Interviewer: An arginine in a loop stands out at this site, beside a strand and a helical patch. The target is a DUF3768 domain-containing protein from Phyllobacteriaceae: MLDENLVKIRQLNDDLRIRRLGGTIVITAGIAGLGASAVTKTIAAIAAFDAFTPENDPNGEHDCAVMTVDGVKIIWKIDYYDLKRQFLSPDASDRNVTSRVMTVMRADEY

The starting design, our first template, is a 74-residue minibinder: DDDRDIIYPLEIYIIGSTEDNAKILEYYYDDSGEGSAVLLLYDKKTGESKILGEADFTVDPDNFDPKDLAKLFQ

The two are predicted to dock like this:
């Protein structure tokens, strides 16, 4: 399932990260505390991120990364829930059964 | 860490749009209704945004209209 499903999962993750489509972005208090302009710039930097490697993205899903934005080390991560956000998605490659959430946090919160 | 336990949905509200640009309100708030917003000018041709302003706000988190937040930038 990873071959065809991987391509779909990656595209759905990229749609959320780059275009803000198909899911929800949430931020932690540590990110909110940087201020709203810094939050905007952080989201833009996450959308522009393209430094995926087999080492930092071994499954090829584009679902998380560690990066530095204006001197602040952050982590972002996309999780796949069912539509009620109670359990894991039954099929992360299917947008009709998945609630996709990208969480942005400071690395020192993790 | 305690800060990681509190999360805020990052919301978007499109205030207005022309052929080439959109004014977008990007905002978040906590359970008490305390929040912050950025007014963005989005360039439809390039996909880039320019920050036009930033404001803090307090709302009723269970009953407000994002159109009311746009008034912060009048």
């Amino acid at each position: 399932m990873l071959d065809e499903n991987l391509v779909k999962i990656r595209q759905l993750n990229d749609d959320l990260r780059i275009r803000r489509l198909g899911g929800t972005i949430v931020i932690t208090a540590g990110i909110a505390g940087l201020g709203a302009s810094a939050v905007t710039k952080t989201i833009a930097a996450i959308a522009a991120f393209d430094a995926f490697t087999p080492e930092n993205d071994p499954n090829g899903e584009h679902d998380c990364a560690v990066m530095t934005v204006d001197g602040v080390k952050i982590i972002w991560k996309i999780d796949y829930y069912d539509l009620k956000r109670q359990f894991l998605s039954p099929d992360a490659s299917d947008r009709n059964v998945t609630s996709r959430v990208m969480t942005v946090m400071r690395a020192d919160e993790y | 860490d305690d800060d990681r336990d509190i999360i805020y949905p990052l919301e978007i509200y499109i205030i207005g749009s022309t052929e080439d640009n959109a004014k977008i309100l990007e905002y978040y708030y906590d359970d008490s209704g305390e929040g912050s917003a950025v007014l963005l000018l989005y360039d439809k041709k390039t996909g880039e945004s320019k920050i036009l302003g930033e404001a803090d706000f307090t709302v009723d988190p269970d009953n407000f209209d994002p159109k009311d937040l746009a008034k912060l930038f009048q």

How do they meet?

Designer: Every structure and outcome here is a computational prediction, and none comes from an assay. The binder's first strand pairs with the target's backbone at Ile25 and Ile27. Its other strands cover the helical patch around target Ala36 and Thr40, and binder Glu26 forms a salt bridge with that arginine, Arg20.

Interviewer: What do Arg4Tyr, Leu10Ile and Leu40Ser do to the binder?

Designer: They are expected to hurt badly. Position 10 keeps its backbone hydrogen bond but trades side-chain contact with target Ile25, Val39 and Ile43 for Ile27. Ser40 lets go of target Thr40, and Tyr4 of target Glu109. Lost hydrophobic coverage is a plausible cause.

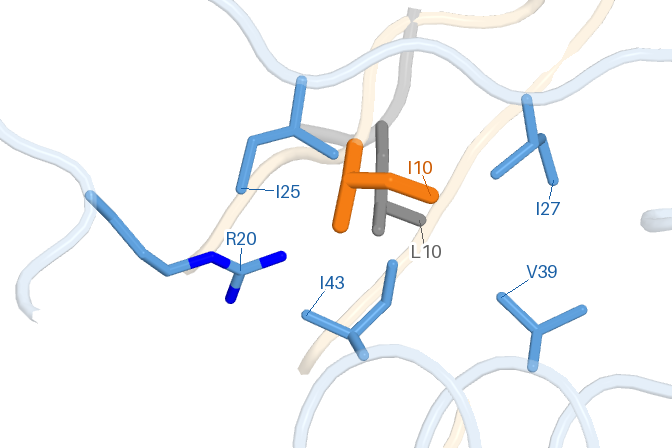
Leu10Ile, with the old side chain gray, the new one orange, and target residues including Ile25, Ile27, Val39 and Ile43 blue. In every panel, a dashed line is a polar contact in that particular model; the description keeps to bonds found in a majority of the models.

Interviewer: And Ile7Leu with Leu40Ile?

Designer: That pair is expected to help, and both enter the template. Position 7 still lies against target Val26 and Thr28, and position 40 against target Thr40, which binder Val38 now reaches too. The altered branching may simply fit better.

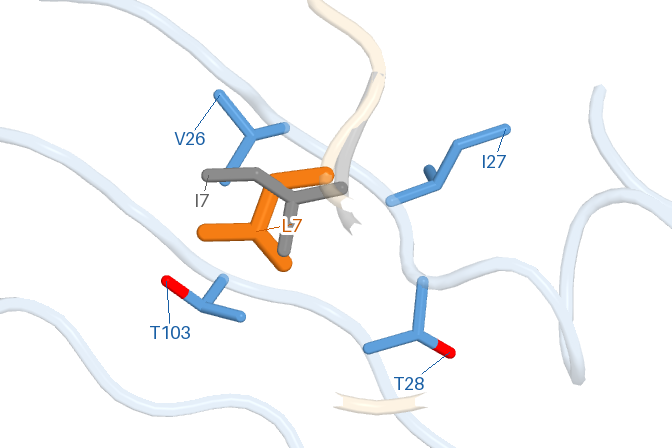
Ile7Leu beside target Val26, Ile27 and Thr28.

Interviewer: What about Leu25Ile and Glu26Gln?

Designer: They are expected to hurt. Position 25 has no lasting target contact in either form. Gln26 hydrogen-bonds to target Arg20 and Thr40, but a neutral amide cannot keep the salt bridge, making it the likelier cause.

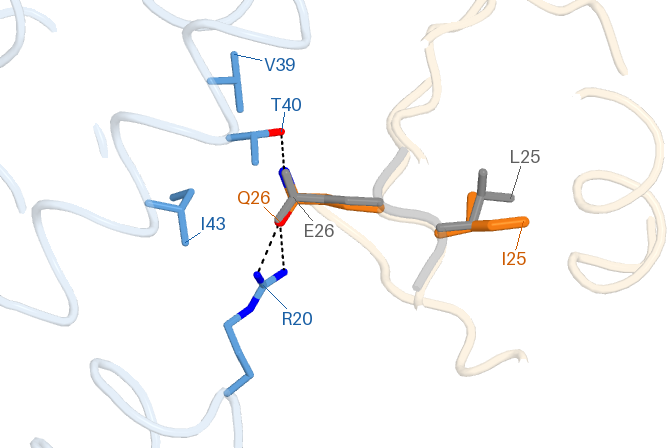
Glu26Gln and Leu25Ile, with target Arg20 and Thr40.

Interviewer: How does Pro9Ile fare?

Designer: It is expected to help, and the template takes it. Proline only grazes target Ile25 and Val26, and isoleucine does likewise while brushing Thr24, so contacts explain little. A beta-branched residue generally suits a strand better than proline, which may steady the pairing edge.

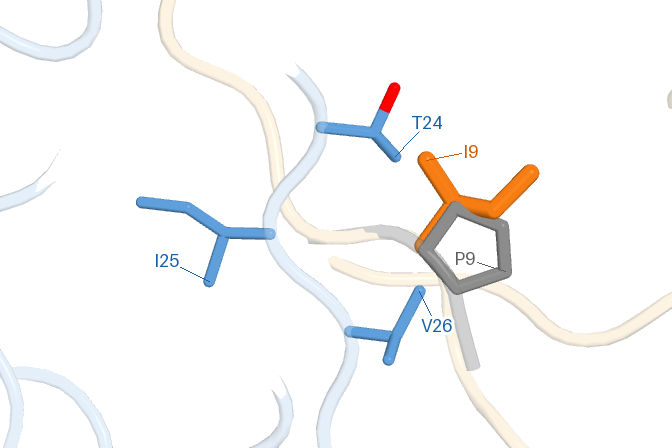
Pro9Ile alongside target Thr24, Ile25 and Val26.

Interviewer: Suppose a variant combines Glu26Thr, Val38Met and Glu54Asp.

Designer: It is expected to hurt considerably. Thr26 loses the salt bridge to target Arg20 and the hydrogen bond to Thr40, while Asp54 loses its bond to target Ser37. Met38 adds contact with that serine, but the shortened polar side chains probably cannot reach their partners.

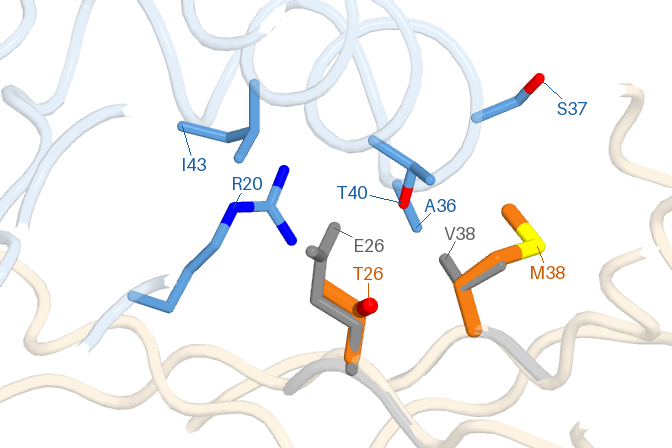
Val38Met and Glu26Thr, with target Arg20, Ala36, Ser37 and Thr40.

Interviewer: And Glu26Gln alone?

Designer: By itself it is expected to hurt. The salt bridge to target Arg20 again becomes a hydrogen bond. Since glutamine has much the same reach as glutamate, this points to the charge.

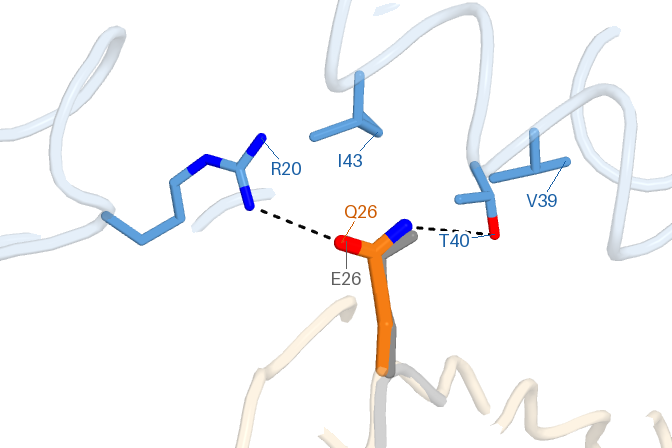
Glu26Gln facing target Arg20 and Thr40.

Interviewer: What follows from Ile9Phe with Tyr28Leu?

Designer: They are expected to hurt severely. Phe9 settles against target Thr24 and Val26. However, where Tyr28 covers target Ile27, Ala32, Ala36 and Val39, leucine only skims the first two. That patch seems to need a broader side chain, though Phe9 may share the blame.

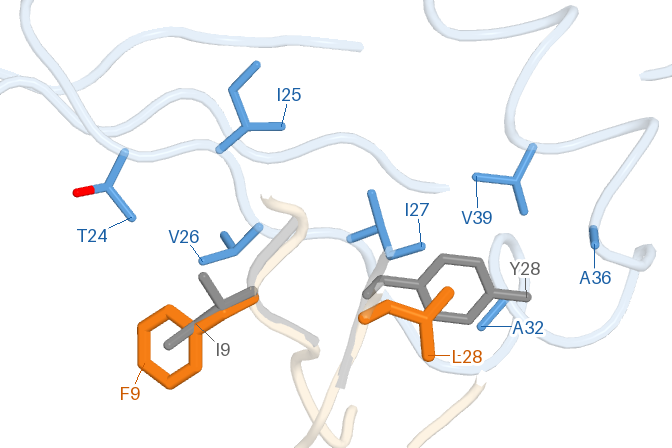
Tyr28Leu and Ile9Phe, with target Thr24, Val26, Ile27, Ala32, Ala36 and Val39.

Interviewer: How about Val38Ala and Ile40Leu?

Designer: They are expected to make little difference, so the template stays. Ala38 keeps target Ala36 but loses Thr40, which binder Leu40 still meets. These positions appear to accept some variation among nonpolar residues.

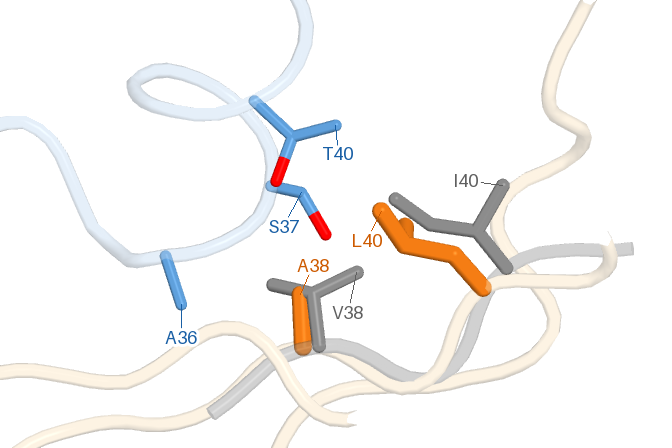
Val38Ala and Ile40Leu near target Ala36 and Thr40.

Interviewer: What does Tyr28Ala do?

Designer: This substitution is expected to hurt. Alanine retains just a faint touch on target Ile27 and gives up Ala32, Ala36 and Val39. With no other substitution involved, it supports the idea that the ring provides useful coverage.

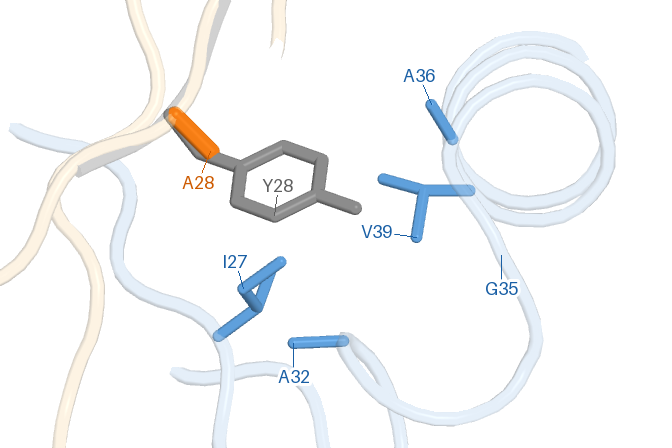
Tyr28Ala opposite target Ile27, Ala32, Ala36 and Val39.

Interviewer: And Tyr8Thr, Leu10Trp and Tyr28Trp together?

Designer: The combination is expected to hurt greatly. The backbone pairing survives, but Thr8 loses tyrosine's contacts with target Thr28, Ala29 and Ala32. Trp28 also leaves that last alanine. Trp10 swaps target Ile27 for Arg20, which binder Ile12 no longer meets. Uncovering Ala32 and crowding the arginine could both contribute.

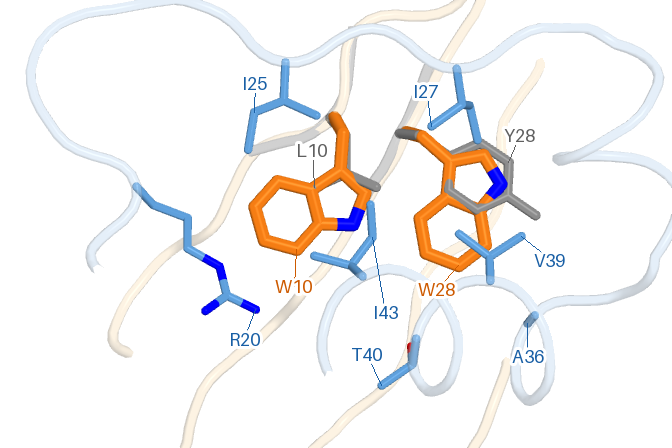
Leu10Trp and Tyr28Trp, with target Arg20, Ile25, Ile27, Val39 and Ile43.

Interviewer: What about Tyr8Gln, Ile9Ala and Glu26Asp?

Designer: That variant is expected to hurt badly too. Gln8 keeps only the backbone bond to target Ile27. Asp26 holds the salt bridge to target Arg20 but loses Thr40. Ala9 touches the target as lightly as before, though it may favor the strand less. Their separate costs are unknown.

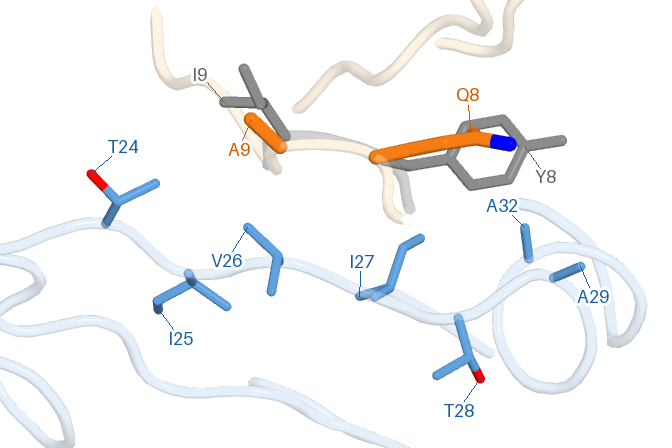
Tyr8Gln and Ile9Ala along target Thr24 through Ala29, with Ala32.

Interviewer: How do Ile6Lys, Ile12Asp and Lys23Leu fare?

Designer: They are expected to help, and all join the template. Asp12 turns a nonpolar contact with target Arg20 into a salt bridge. Lys6 preserves the backbone bond to target Ala29, and position 23 stays off the interface. The new charge pair is the most visible explanation, but no variant isolates it.

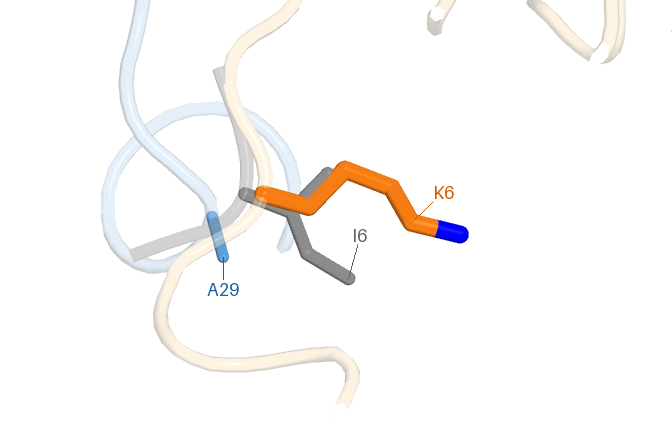
Ile6Lys next to target Ala29.

Interviewer: And Tyr28Phe?

Designer: It is expected to be neutral, so the template keeps tyrosine. Phenylalanine covers the same target residues, Ile27, Ala32, Ala36 and Val39, suggesting that the hydroxyl is dispensable.

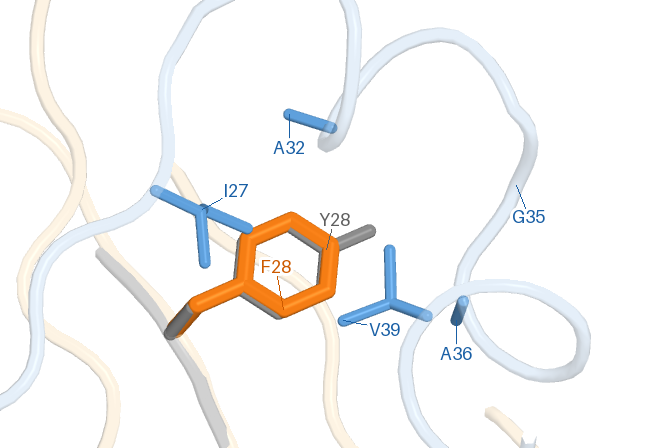
Tyr28Phe with target Ile27, Ala32, Ala36 and Val39.

Interviewer: What comes of Arg4Lys with Tyr13Leu?

Designer: Little change is expected, and neither is kept. Either basic residue at position 4 merely brushes target Ala29, and position 13 has no persistent partner on the target.

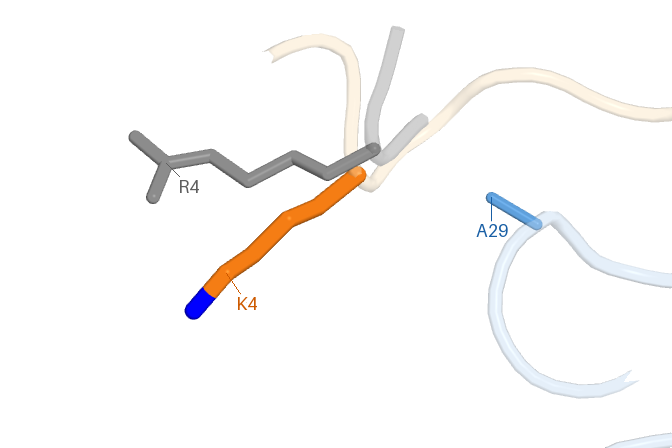
Arg4Lys near target Ala29.

Interviewer: Consider Leu7Arg, Tyr28Phe and Glu54Asn.

Designer: Together they are expected neither to help nor to hurt, leaving the template unchanged. Arg7 keeps target Thr28 and adds Val26, while Phe28 preserves the ring's contacts. Asn54 still meets target Ala36 and hydrogen-bonds to Ser37, so charge seems unnecessary there.

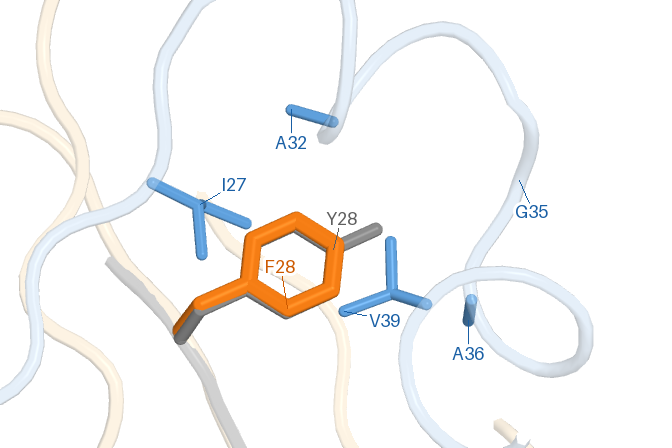
Tyr28Phe in this variant, beside target Ile27, Ala32, Ala36 and Val39.

Interviewer: What does Arg4Leu do?

Designer: No real effect is expected, and it is not carried forward. Leucine rests against target Thr28 where arginine only grazes Ala29, but the added contact brings no evident benefit.

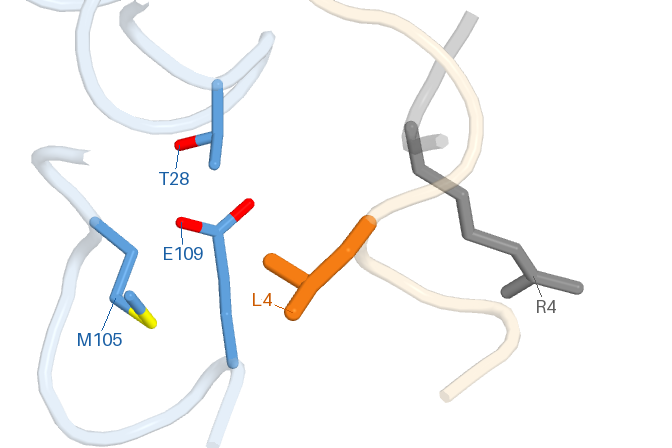
Arg4Leu, with the old binder laid onto the new pose, near target Thr28, Met105 and Glu109.

Interviewer: And Tyr8Asn with Ile51Val?

Designer: They are expected to hurt. Asn8 holds on to target Ile27 but loses Ala29 and Ala32. Binder Ile51 lies across target Ser37, Thr40 and Lys41, whereas valine scarcely reaches the serine. Either loss of coverage could be responsible.

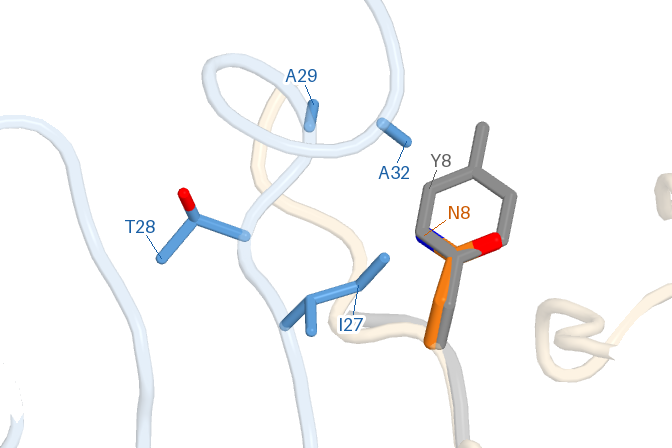
Tyr8Asn beside target Ile27, Thr28, Ala29 and Ala32.

Interviewer: Which design comes out best overall?

Designer: The template carrying Ile6Lys, Ile7Leu, Pro9Ile, Ile12Asp, Lys23Leu and Leu40Ile. It is predicted to be far better than the start, with a confidently modelled interface. Its sequence is: DDDRDKLYILEDYIIGSTEDNALILEYYYDDSGEGSAVLILYDKKTGESKILGEADFTVDPDNFDPKDLAKLFQ

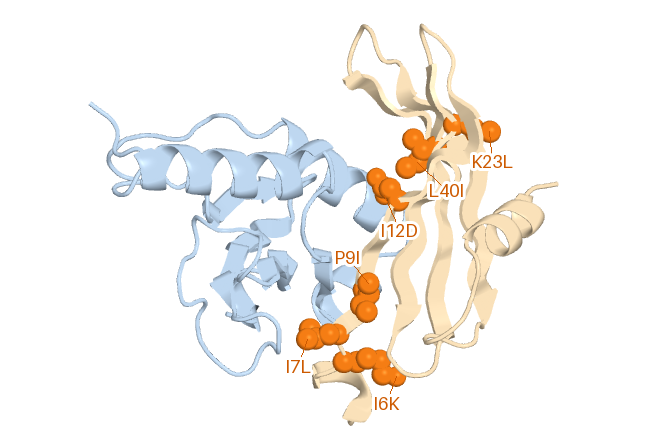
The whole final complex, with the target pale blue, the binder pale orange and side chains that differ from the start as orange spheres.

Interviewer: So what does this target want from a binder?

Designer: The predictions favor an edge whose positions 6, 8 and 10 make backbone bonds to target Ala29, Ile27 and Ile25, with isoleucine over proline at 9. Binder Tyr8, Leu10 and a tyrosine or phenylalanine at 28 cover the hydrophobic surface between the target's strand and helical patch.

They also favor negative charge by target Arg20. Binder Glu26 supplies it and is long enough to reach target Thr40, and binder Asp12 probably adds to it. Nonpolar residues at 38, 40 and 51 lie against the helical patch, while position 54 offers target Ser37 a hydrogen bond. Position 4 appears tolerant.

The clearest things to avoid are neutralizing Glu26 and removing the ring at 28. Variants that shrink Tyr8 or Ile51, shorten Glu26, reshape Leu10 or put serine at 40 are also disfavored, although that evidence comes only from combined substitutions.